Substitutions in an antibody Fv against a halobacterial ubiquitin-like protein

The target was a ubiquitin-like domain-containing protein from Halobacteria.

Target sequence: MGERIHVEGTEVPVESGTTVQQLKERLGRDDGELATYEENGEVKVLGDRDIVADAVPEETNIILTDINT

Starting Fv, with heavy (HC) and light (LC) chains each numbered sequentially: VH: QVKLQQSGAEFVKAGASVKLSCKTSGYTFTDRFIHWVKQSPGQGLEWIGEIFPGDDSTNYNQKFKGKATLTVDKSSSTAYMHLNSLTSEDSAVYYCTSRNGEDESWGQGTTVTVSS VL: DIELTQSPLSLPVSLGDQASISCTSSQSPFSKNVYSLLHWYLQKPGQSPKLLIYTISTRVSGVPDRFSGSGSGTDFTLKISRVEAADLGIYFCSQESPKSITFGGGTKLEIK

The two are predicted to dock like this:
Amino acid sequence: MGERIHVEGTEVPVESGTTVQQLKERLGRDDGELATYEENGEVKVLGDRDIVADAVPEETNIILTDINT
Amino acid sequence: QVKLQQSGAEFVKAGASVKLSCKTSGYTFTDRFIHWVKQSPGQGLEWIGEIFPGDDSTNYNQKFKGKATLTVDKSSSTAYMHLNSLTSEDSAVYYCTSRNGEDESWGQGTTVTVSS
Amino acid sequence: DIELTQSPLSLPVSLGDQASISCTSSQSPFSKNVYSLLHWYLQKPGQSPKLLIYTISTRVSGVPDRFSGSGSGTDFTLKISRVEAADLGIYFCSQESPKSITFGGGTKLEIK
Repeated sequence: MGERIHVEGTEVPVESGTTVQQLKERLGRDDGELATYEENGEVKVLGDRDIVADAVPEETNIILTDINT
Repeated sequence: QVKLQQSGAEFVKAGASVKLSCKTSGYTFTDRFIHWVKQSPGQGLEWIGEIFPGDDSTNYNQKFKGKATLTVDKSSSTAYMHLNSLTSEDSAVYYCTSRNGEDESWGQGTTVTVSS
Repeated sequence: DIELTQSPLSLPVSLGDQASISCTSSQSPFSKNVYSLLHWYLQKPGQSPKLLIYTISTRVSGVPDRFSGSGSGTDFTLKISRVEAADLGIYFCSQESPKSITFGGGTKLEIK
């Protein structure tokens, strides 16, 4: 079953088993961007091998940040 | 409850091959990476490689390319690692692990002892 | 690829002491996000390693708050306030990169 999440405000449907690395690749994003989300007012980091649908609830907004600069 | 059950100890001669198994339960087999890790006395932990059963993709530590081959059997939810051309340097405990974020489980380890 | 250097290799303590373990990452051609994917493990005698700290500072569920991770750039620290007997063992740092995982060489926490 797919999950609906947001990436920087844009809705992105995600299949079960989709990794954060695959999500970045699917969206044409740089694999070096750090994926984060907010939970209870705290910023949480997602690892590249984390499974998006398991790591965050539906409707979660994921931010991709280029930390090379 | 995630559980990884590894196959029993192996006592093999140098030059032989061995195939280690890691049977998983308690999660959807295709939804997590399975990693293999070597632990030698005095050398700590070395990551061997990973396989994602969802698409059969693999990545290997360069040191273990040609030594280790990772495969899965989805029908039995079992991961395998084949080690070829064994030498005494391959004598170690080998672990499989399964991780999704901070939720990580390790098998109990399989000891491989290589005799000359 | 990335190399992780731990220090000290052996850390003798008395129970109740504070302990501090260092992990330094080599420079990498990957983006700096890999430095955030730094984890800590504890391997107690006779057991498999267990994840303690995920992504620099997040304690895994069930890990006591006397464990804390911190770091910036390539330098990372695991601190243990008031060491207990259950904390003895070998600590490893680990770092994810896009196609590989690296472990540090380990730090043995043991009684003086």

All structures and binding effects were computed from models of the interface, and none was measured.

Mutant 1. The starting design, serving as the current lead, received HC Asp55→Ser + Gly101→His. Asp55 in CDR-H2 had grazed target Gln22, and Gly101 in CDR-H3 had made a backbone hydrogen bond to target Asp50. When the pair was modeled, the complex was destabilized, and neither substitution was kept. No reliable binding geometry emerged. The imidazole ring may have fitted poorly beside Asp50, but its effect could not be separated from that of the serine.

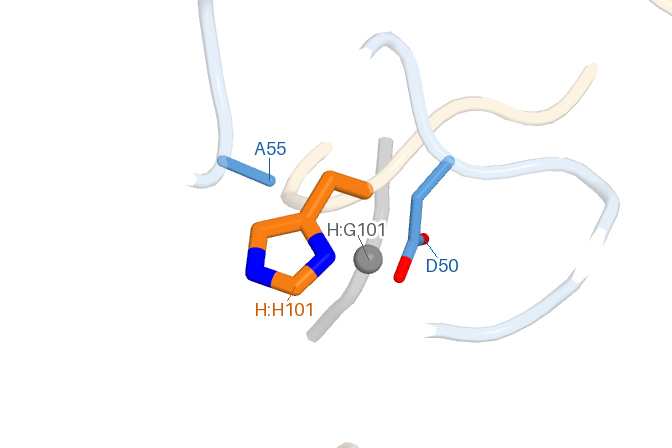
HC Gly101→His near target Asp50 and Ala55, with old side chains gray, new ones orange and target residues blue in all close-ups. These views use one predicted model apiece and draw its polar contacts as dashes; the description keeps to bonds found in a majority of the models.

Mutant 2. LC Leu37→His + Tyr54→His replaced a CDR-L1 leucine lying against target Gly47 and a framework tyrosine hydrogen-bonded to target Asp50. The prediction marked this Fv as a much poorer binder than the current lead. It could not be placed on the target with confidence. Histidine is more polar than leucine and shorter than tyrosine, so either contact could have been compromised.

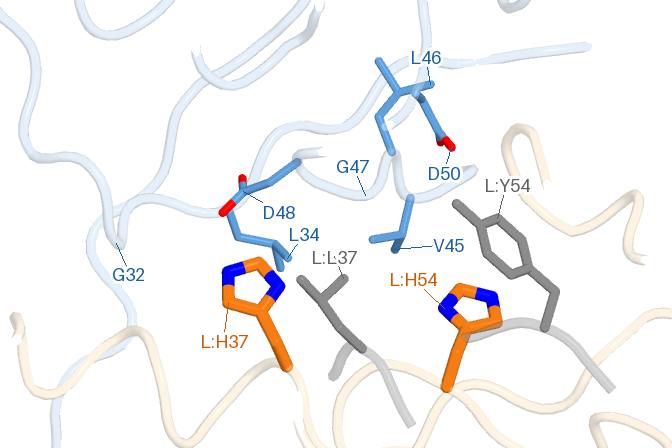
LC Leu37→His + Tyr54→His with target Leu34, Val45, Gly47 and Asp50.

Mutant 3. LC Ile101→Pro altered a CDR-L3 residue that only brushed target Arg49. With proline, the Fv appeared in the model to bind far less tightly, and no dependable pose was found. So marginal a contact hardly explained the loss. Proline restricts the backbone and may have distorted the loop, whose Glu96, Ser97 and Pro98 all engaged Arg49.

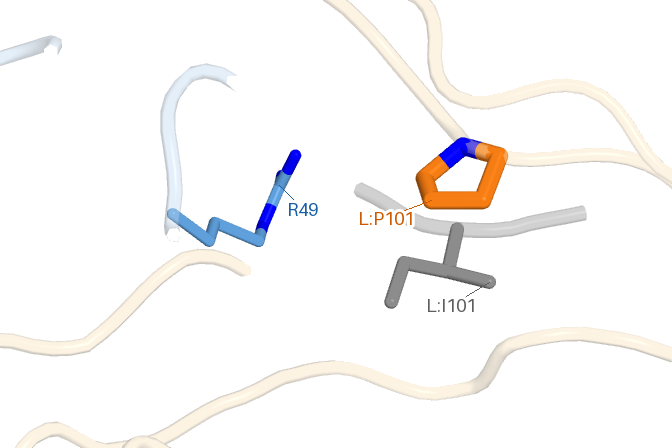
LC Ile101→Pro beside target Arg49.

Mutant 4. HC Phe33→Tyr added a hydroxyl to the CDR-H1 ring that rested on target Arg49. The predicted interaction was essentially unaffected, and the starting design remained the current lead. Tyrosine lay against Arg49 too, suggesting that the ring was what mattered. Contacts elsewhere were exchanged without net benefit: LC Lys32 gained a salt bridge to target Asp30, for example, while HC Phe52 left target Ile51.

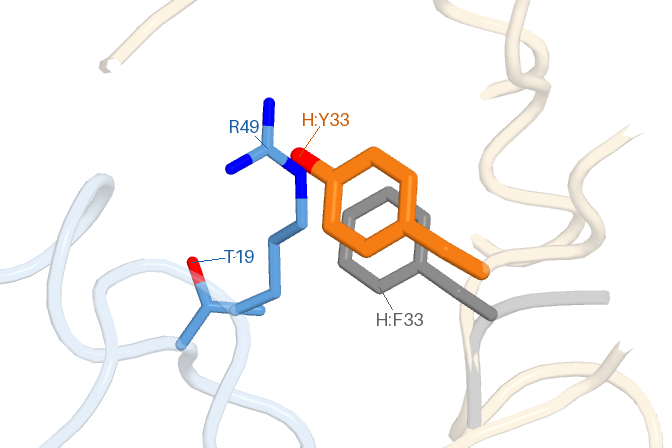
HC Phe33→Tyr with target Thr19 and Arg49.

Mutant 5. LC Glu96→Thr was made in CDR-L3, where the glutamate had formed a salt bridge with target Arg49. When it was modeled, the complex was strongly destabilized relative to the current lead, and the binding mode became uncertain. Threonine is short and neutral, so it probably left the arginine without an important charge partner.

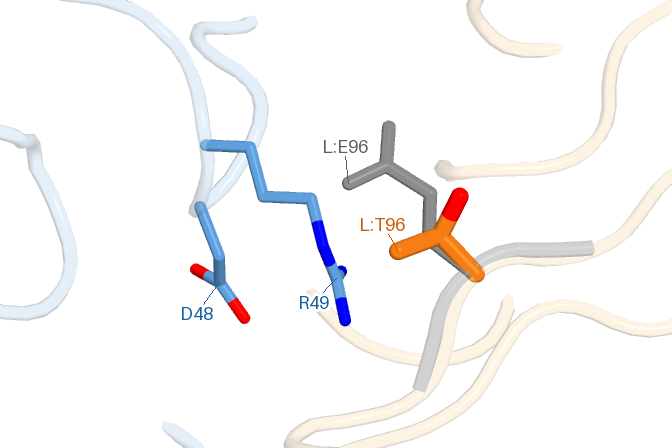
LC Glu96→Thr, overlaid on the earlier design's pose, with target Asp48 and Arg49.

Mutant 6. HC Asp31→His changed a CDR-H1 carboxylate that sat close to the like charge of target Asp54. The Fv was predicted to bind the target better and became the current lead. His31 settled against target Ser16 and Gly17, and LC Tyr35 picked up target Ile67. The gain plausibly came from relieving charge repulsion while laying a ring on the neighboring target loop.

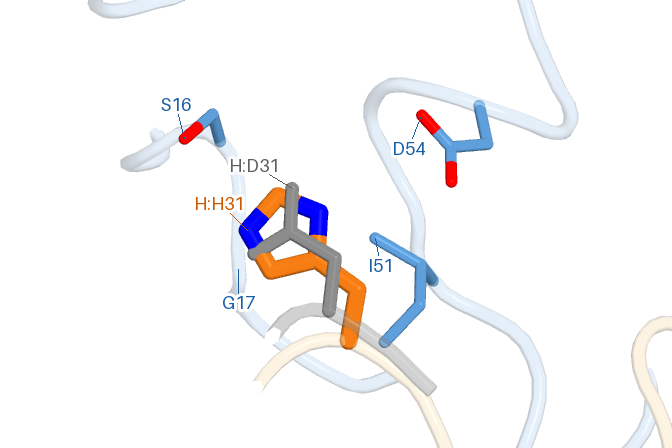
HC Asp31→His with target Ser16, Gly17, Ile51 and Asp54.

Mutant 7. LC Ser100→Gln lengthened a CDR-L3 side chain at the fringe of target Arg49. With glutamine, modeled binding was about as tight as in the current lead, and serine was retained. Gln100 was equally peripheral, so its added length apparently found no use. A new contact between LC Tyr35 and target Leu34 brought no evident advantage.

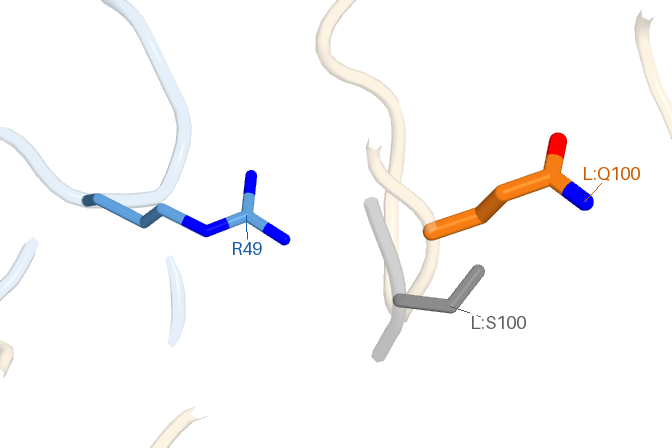
LC Ser100→Gln beside target Arg49.

Mutant 8. LC Ile101→Leu changed the branching of a side chain that, in the current lead, leaned on target Arg49. The computed interaction scarcely changed, and leucine was not adopted. It touched Arg49 only lightly, while the CDR-L1 contacts rearranged. Set beside the proline mutant, this suggested that the position depended more on a suitable backbone conformation than on close packing.

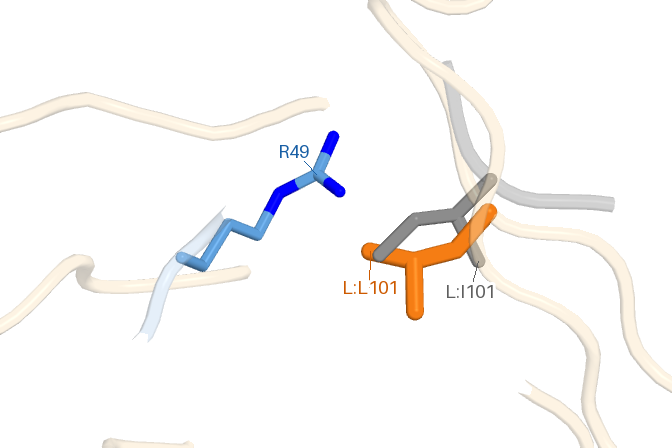
LC Ile101→Leu beside target Arg49.

Mutant 9. LC Leu37→Ile was a similar isomer exchange, at the residue covering target Gly47. When it was modeled, the complex was about as stable as before, and the current lead stood. Ile37 kept Gly47 and also reached target Leu34. Either aliphatic shape evidently suited this patch, where glycine leaves the target backbone open to approach.

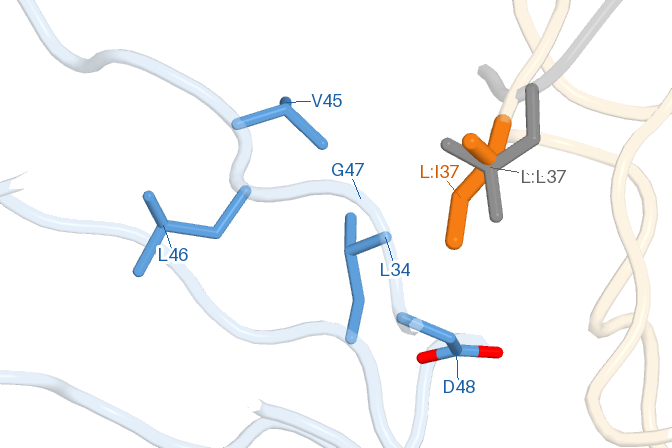
LC Leu37→Ile with target Leu34, Val45 and Gly47.

Mutant 10. HC Phe33→Tyr, at the ring against target Arg49, was repeated in the His31 background. The Fv was predicted to bind much as the current lead did, and phenylalanine stayed. Tyr33 maintained the arginine contact, while LC Tyr35 lost target Ile67. The hydroxyl again seemed to add nothing.

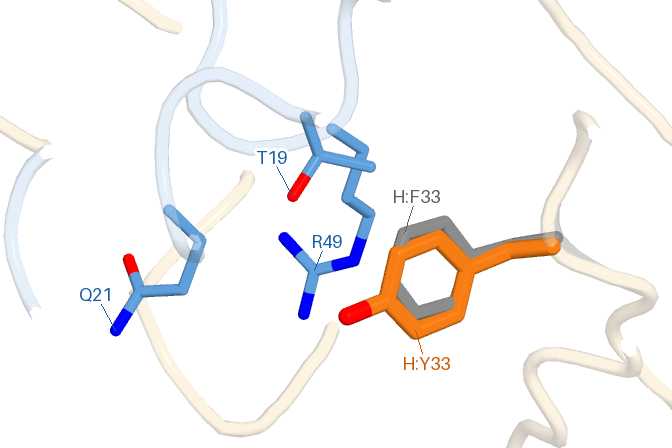
HC Phe33→Tyr with target Thr19, Gln21 and Arg49.

Mutant 11. HC Phe33→Asp exchanged the same ring on target Arg49 for a short carboxylate. With aspartate, the Fv was expected to bind far less tightly than the current lead, and no credible pose was obtained. An acid might seem a natural match for arginine, but HC Glu50 and LC Glu96 already filled that role. The substitution probably removed a flat packing surface and crowded negative charges together.

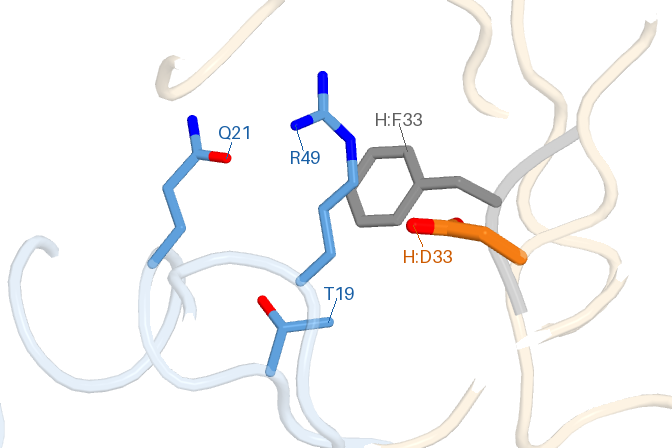
HC Phe33→Asp with target Thr19, Gln21 and Arg49.

Mutant 12. The substitutions were HC Asp55→Ala + LC Ser31→Glu. In the current lead, Asp55 hydrogen-bonded to target Gln22, and Ser31 in CDR-L1 skimmed target Asn68. The predicted interaction suffered, and both were discarded. Neither new residue held a lasting target contact, and hydrogen bonds gained by HC Asn100 and LC Tyr35 did not compensate. Losing the Gln22 bond or bringing another acid toward an acidic target could each have contributed.

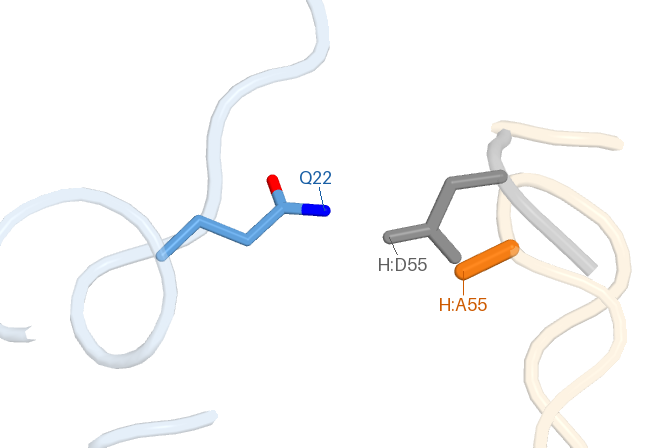
HC Asp55→Ala beside target Gln22.

Mutant 13. LC Lys32→Ile replaced a CDR-L1 lysine that formed a salt bridge with target Asp66 and lay against Asn68. When it was modeled, stability was largely unaffected, and the current lead was kept. Ile32 preserved only the Asn68 contact, while HC His31 and Asn100 gained hydrogen bonds to target Ser16 and Asp54, respectively. The salt bridge, near the target's C terminus, was either worth little or offset by these bonds.

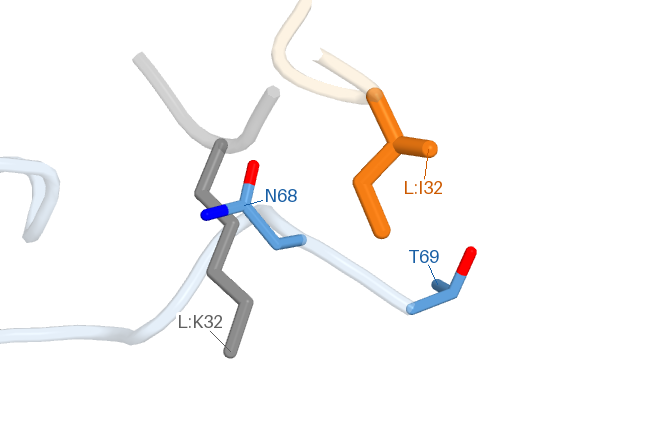
LC Lys32→Ile near target Asn68 and Thr69, with the earlier Fv overlaid on the new pose.

Mutant 14. HC Phe33→Tyr + Asn59→Tyr combined the ring substitution at target Arg49 with one at a CDR-H2 position lacking any persistent target contact. This Fv was predicted to bind worse than the current lead and was dropped. Tyr33 still lay on Arg49, and Tyr59 found no partner. Because Tyr33 alone had been neutral, Tyr59 or the combination was the likelier cause, although the contacts did not show why.

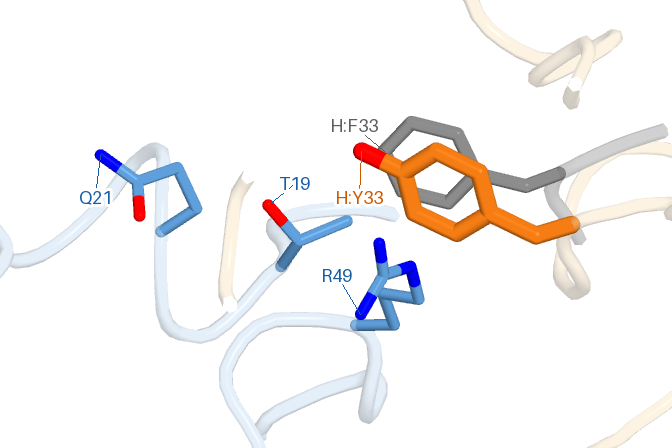
HC Phe33→Tyr with target Thr19, Gln21 and Arg49.

Mutant 15. LC Ser31→Gly removed the side chain that marginally touched target Asn68. With glycine, the modeled Fv appeared to bind about as tightly as the current lead, which was retained. Gly31 had no regular contact with the target, implying that the serine had contributed little.

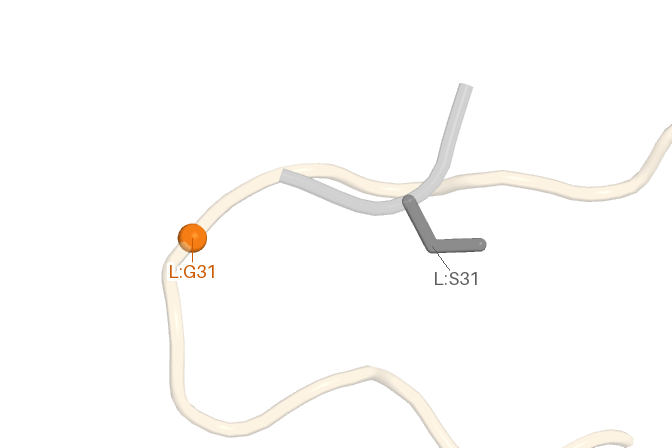
LC Ser31→Gly, with the earlier Fv overlaid on the new pose and no target residue close enough to draw.

Mutant 16. HC Gly101→Val added a small branched side chain where the current lead made only slight contact with target Asp50. The predicted interaction benefited, and this mutant became the current lead. Val101 made a backbone hydrogen bond to Asp50 and packed against Asp50 and Ala55. HC His31 gained hydrogen bonds to target Ser16 and Asp54, although the bond from HC Asp55 to target Gln22 was lost. Valine probably filled a small gap and steadied CDR-H3, at a site that may have been too tight for histidine.

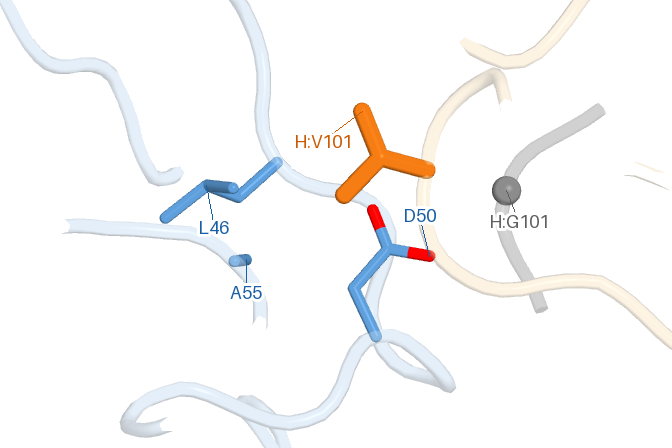
HC Gly101→Val with target Leu46, Asp50 and Ala55.

Mutant 17. HC Gly54→Gln + LC Ser100→Arg changed a CDR-H2 glycine with no sustained target contact and the CDR-L3 serine at the edge of target Arg49. When the pair was modeled, the complex was stabilized, and both passed into the current lead. Gln54 hydrogen-bonded to the backbone of target Gly17 and to Gln22, as a long amide able to donate and accept such bonds can. Arg100 remained peripheral to Arg49. The contacts pointed toward glutamine, but neither substitution was tested alone, and arginine's charge may also have suited the acidic target.

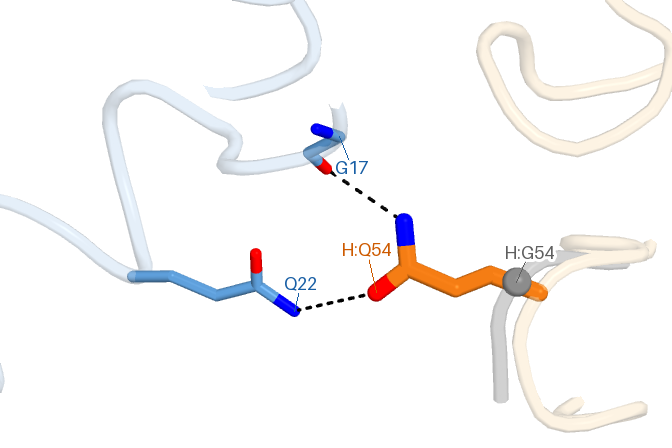
HC Gly54→Gln with target Gly17 and Gln22.

Mutant 18. LC Lys32→Thr + Val34→Ser altered two CDR-L1 residues. Lys32 had lightly touched target Ile67 and Asn68, whereas Val34 had no consistent target contact. The Fv was predicted to bind worse than the current lead, and the pair was not kept. Neither new residue engaged the target, and the pose shifted. LC Asn33 lost target Gly32 and Leu34, and HC His31 lost its bond to target Asp54. Since isoleucine had been tolerated at LC position 32, the loss may have reflected a changed loop shape more than the missing charge.

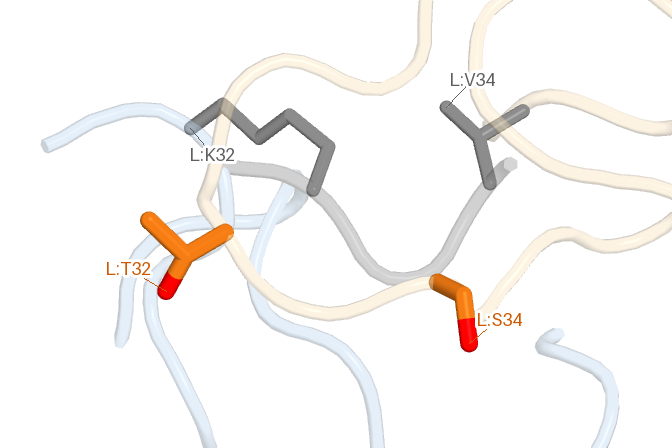
LC Lys32→Thr + Val34→Ser, with the earlier Fv overlaid on the new pose and no target residue close enough to draw.

The best design overall was mutant 17, carrying HC Asp31→His + Gly54→Gln + Gly101→Val + LC Ser100→Arg. Its interface was modeled with confidence, and it was predicted to bind far better than the starting Fv.

Final sequence: VH: QVKLQQSGAEFVKAGASVKLSCKTSGYTFTHRFIHWVKQSPGQGLEWIGEIFPQDDSTNYNQKFKGKATLTVDKSSSTAYMHLNSLTSEDSAVYYCTSRNVEDESWGQGTTVTVSS VL: DIELTQSPLSLPVSLGDQASISCTSSQSPFSKNVYSLLHWYLQKPGQSPKLLIYTISTRVSGVPDRFSGSGSGTDFTLKISRVEAADLGIYFCSQESPKRITFGGGTKLEIK

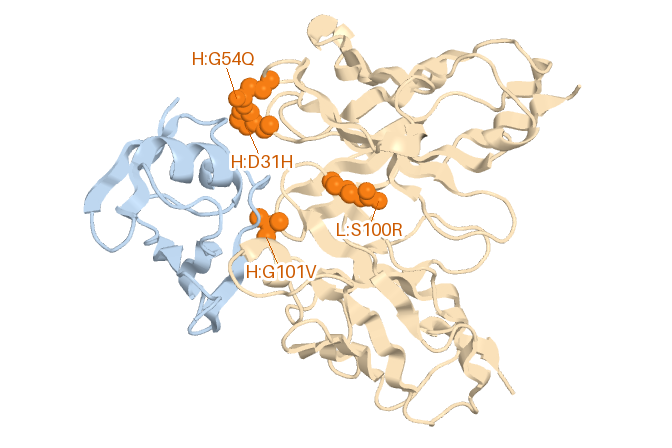
The final complex, with the target pale blue, the Fv pale orange and the side chains that differ from the start shown as orange spheres.

Overall, the predictions favored enclosing target Arg49 with an aromatic ring at HC 33, salt bridges from HC Glu50 and LC Glu96, and backbone hydrogen bonds from LC Ser97 and Pro98. Around this center, they favored histidine at HC 31 facing target Ser16, Gly17 and Asp54, and a compact hydrophobic valine at HC 101 against target Asp50 and Ala55. Glutamine at HC 54, reaching target Gly17 and Gln22, was favored in combination with LC Arg100. Leucine or isoleucine served at LC 37 over target Gly47, and HC Phe52 supplied packing on target Thr19 and Ile51, though it was never varied.

The predictions disfavored an acid at HC 31 or 33, loss of the LC Glu96 carboxylate, proline at LC 101, and paired histidines at LC 37 and 54. Substitutions in CDR-L1 near the target's C terminus offered no predicted gain. The favored route was to preserve the Arg49 site and add uncharged, well-fitting heavy-chain contacts around it.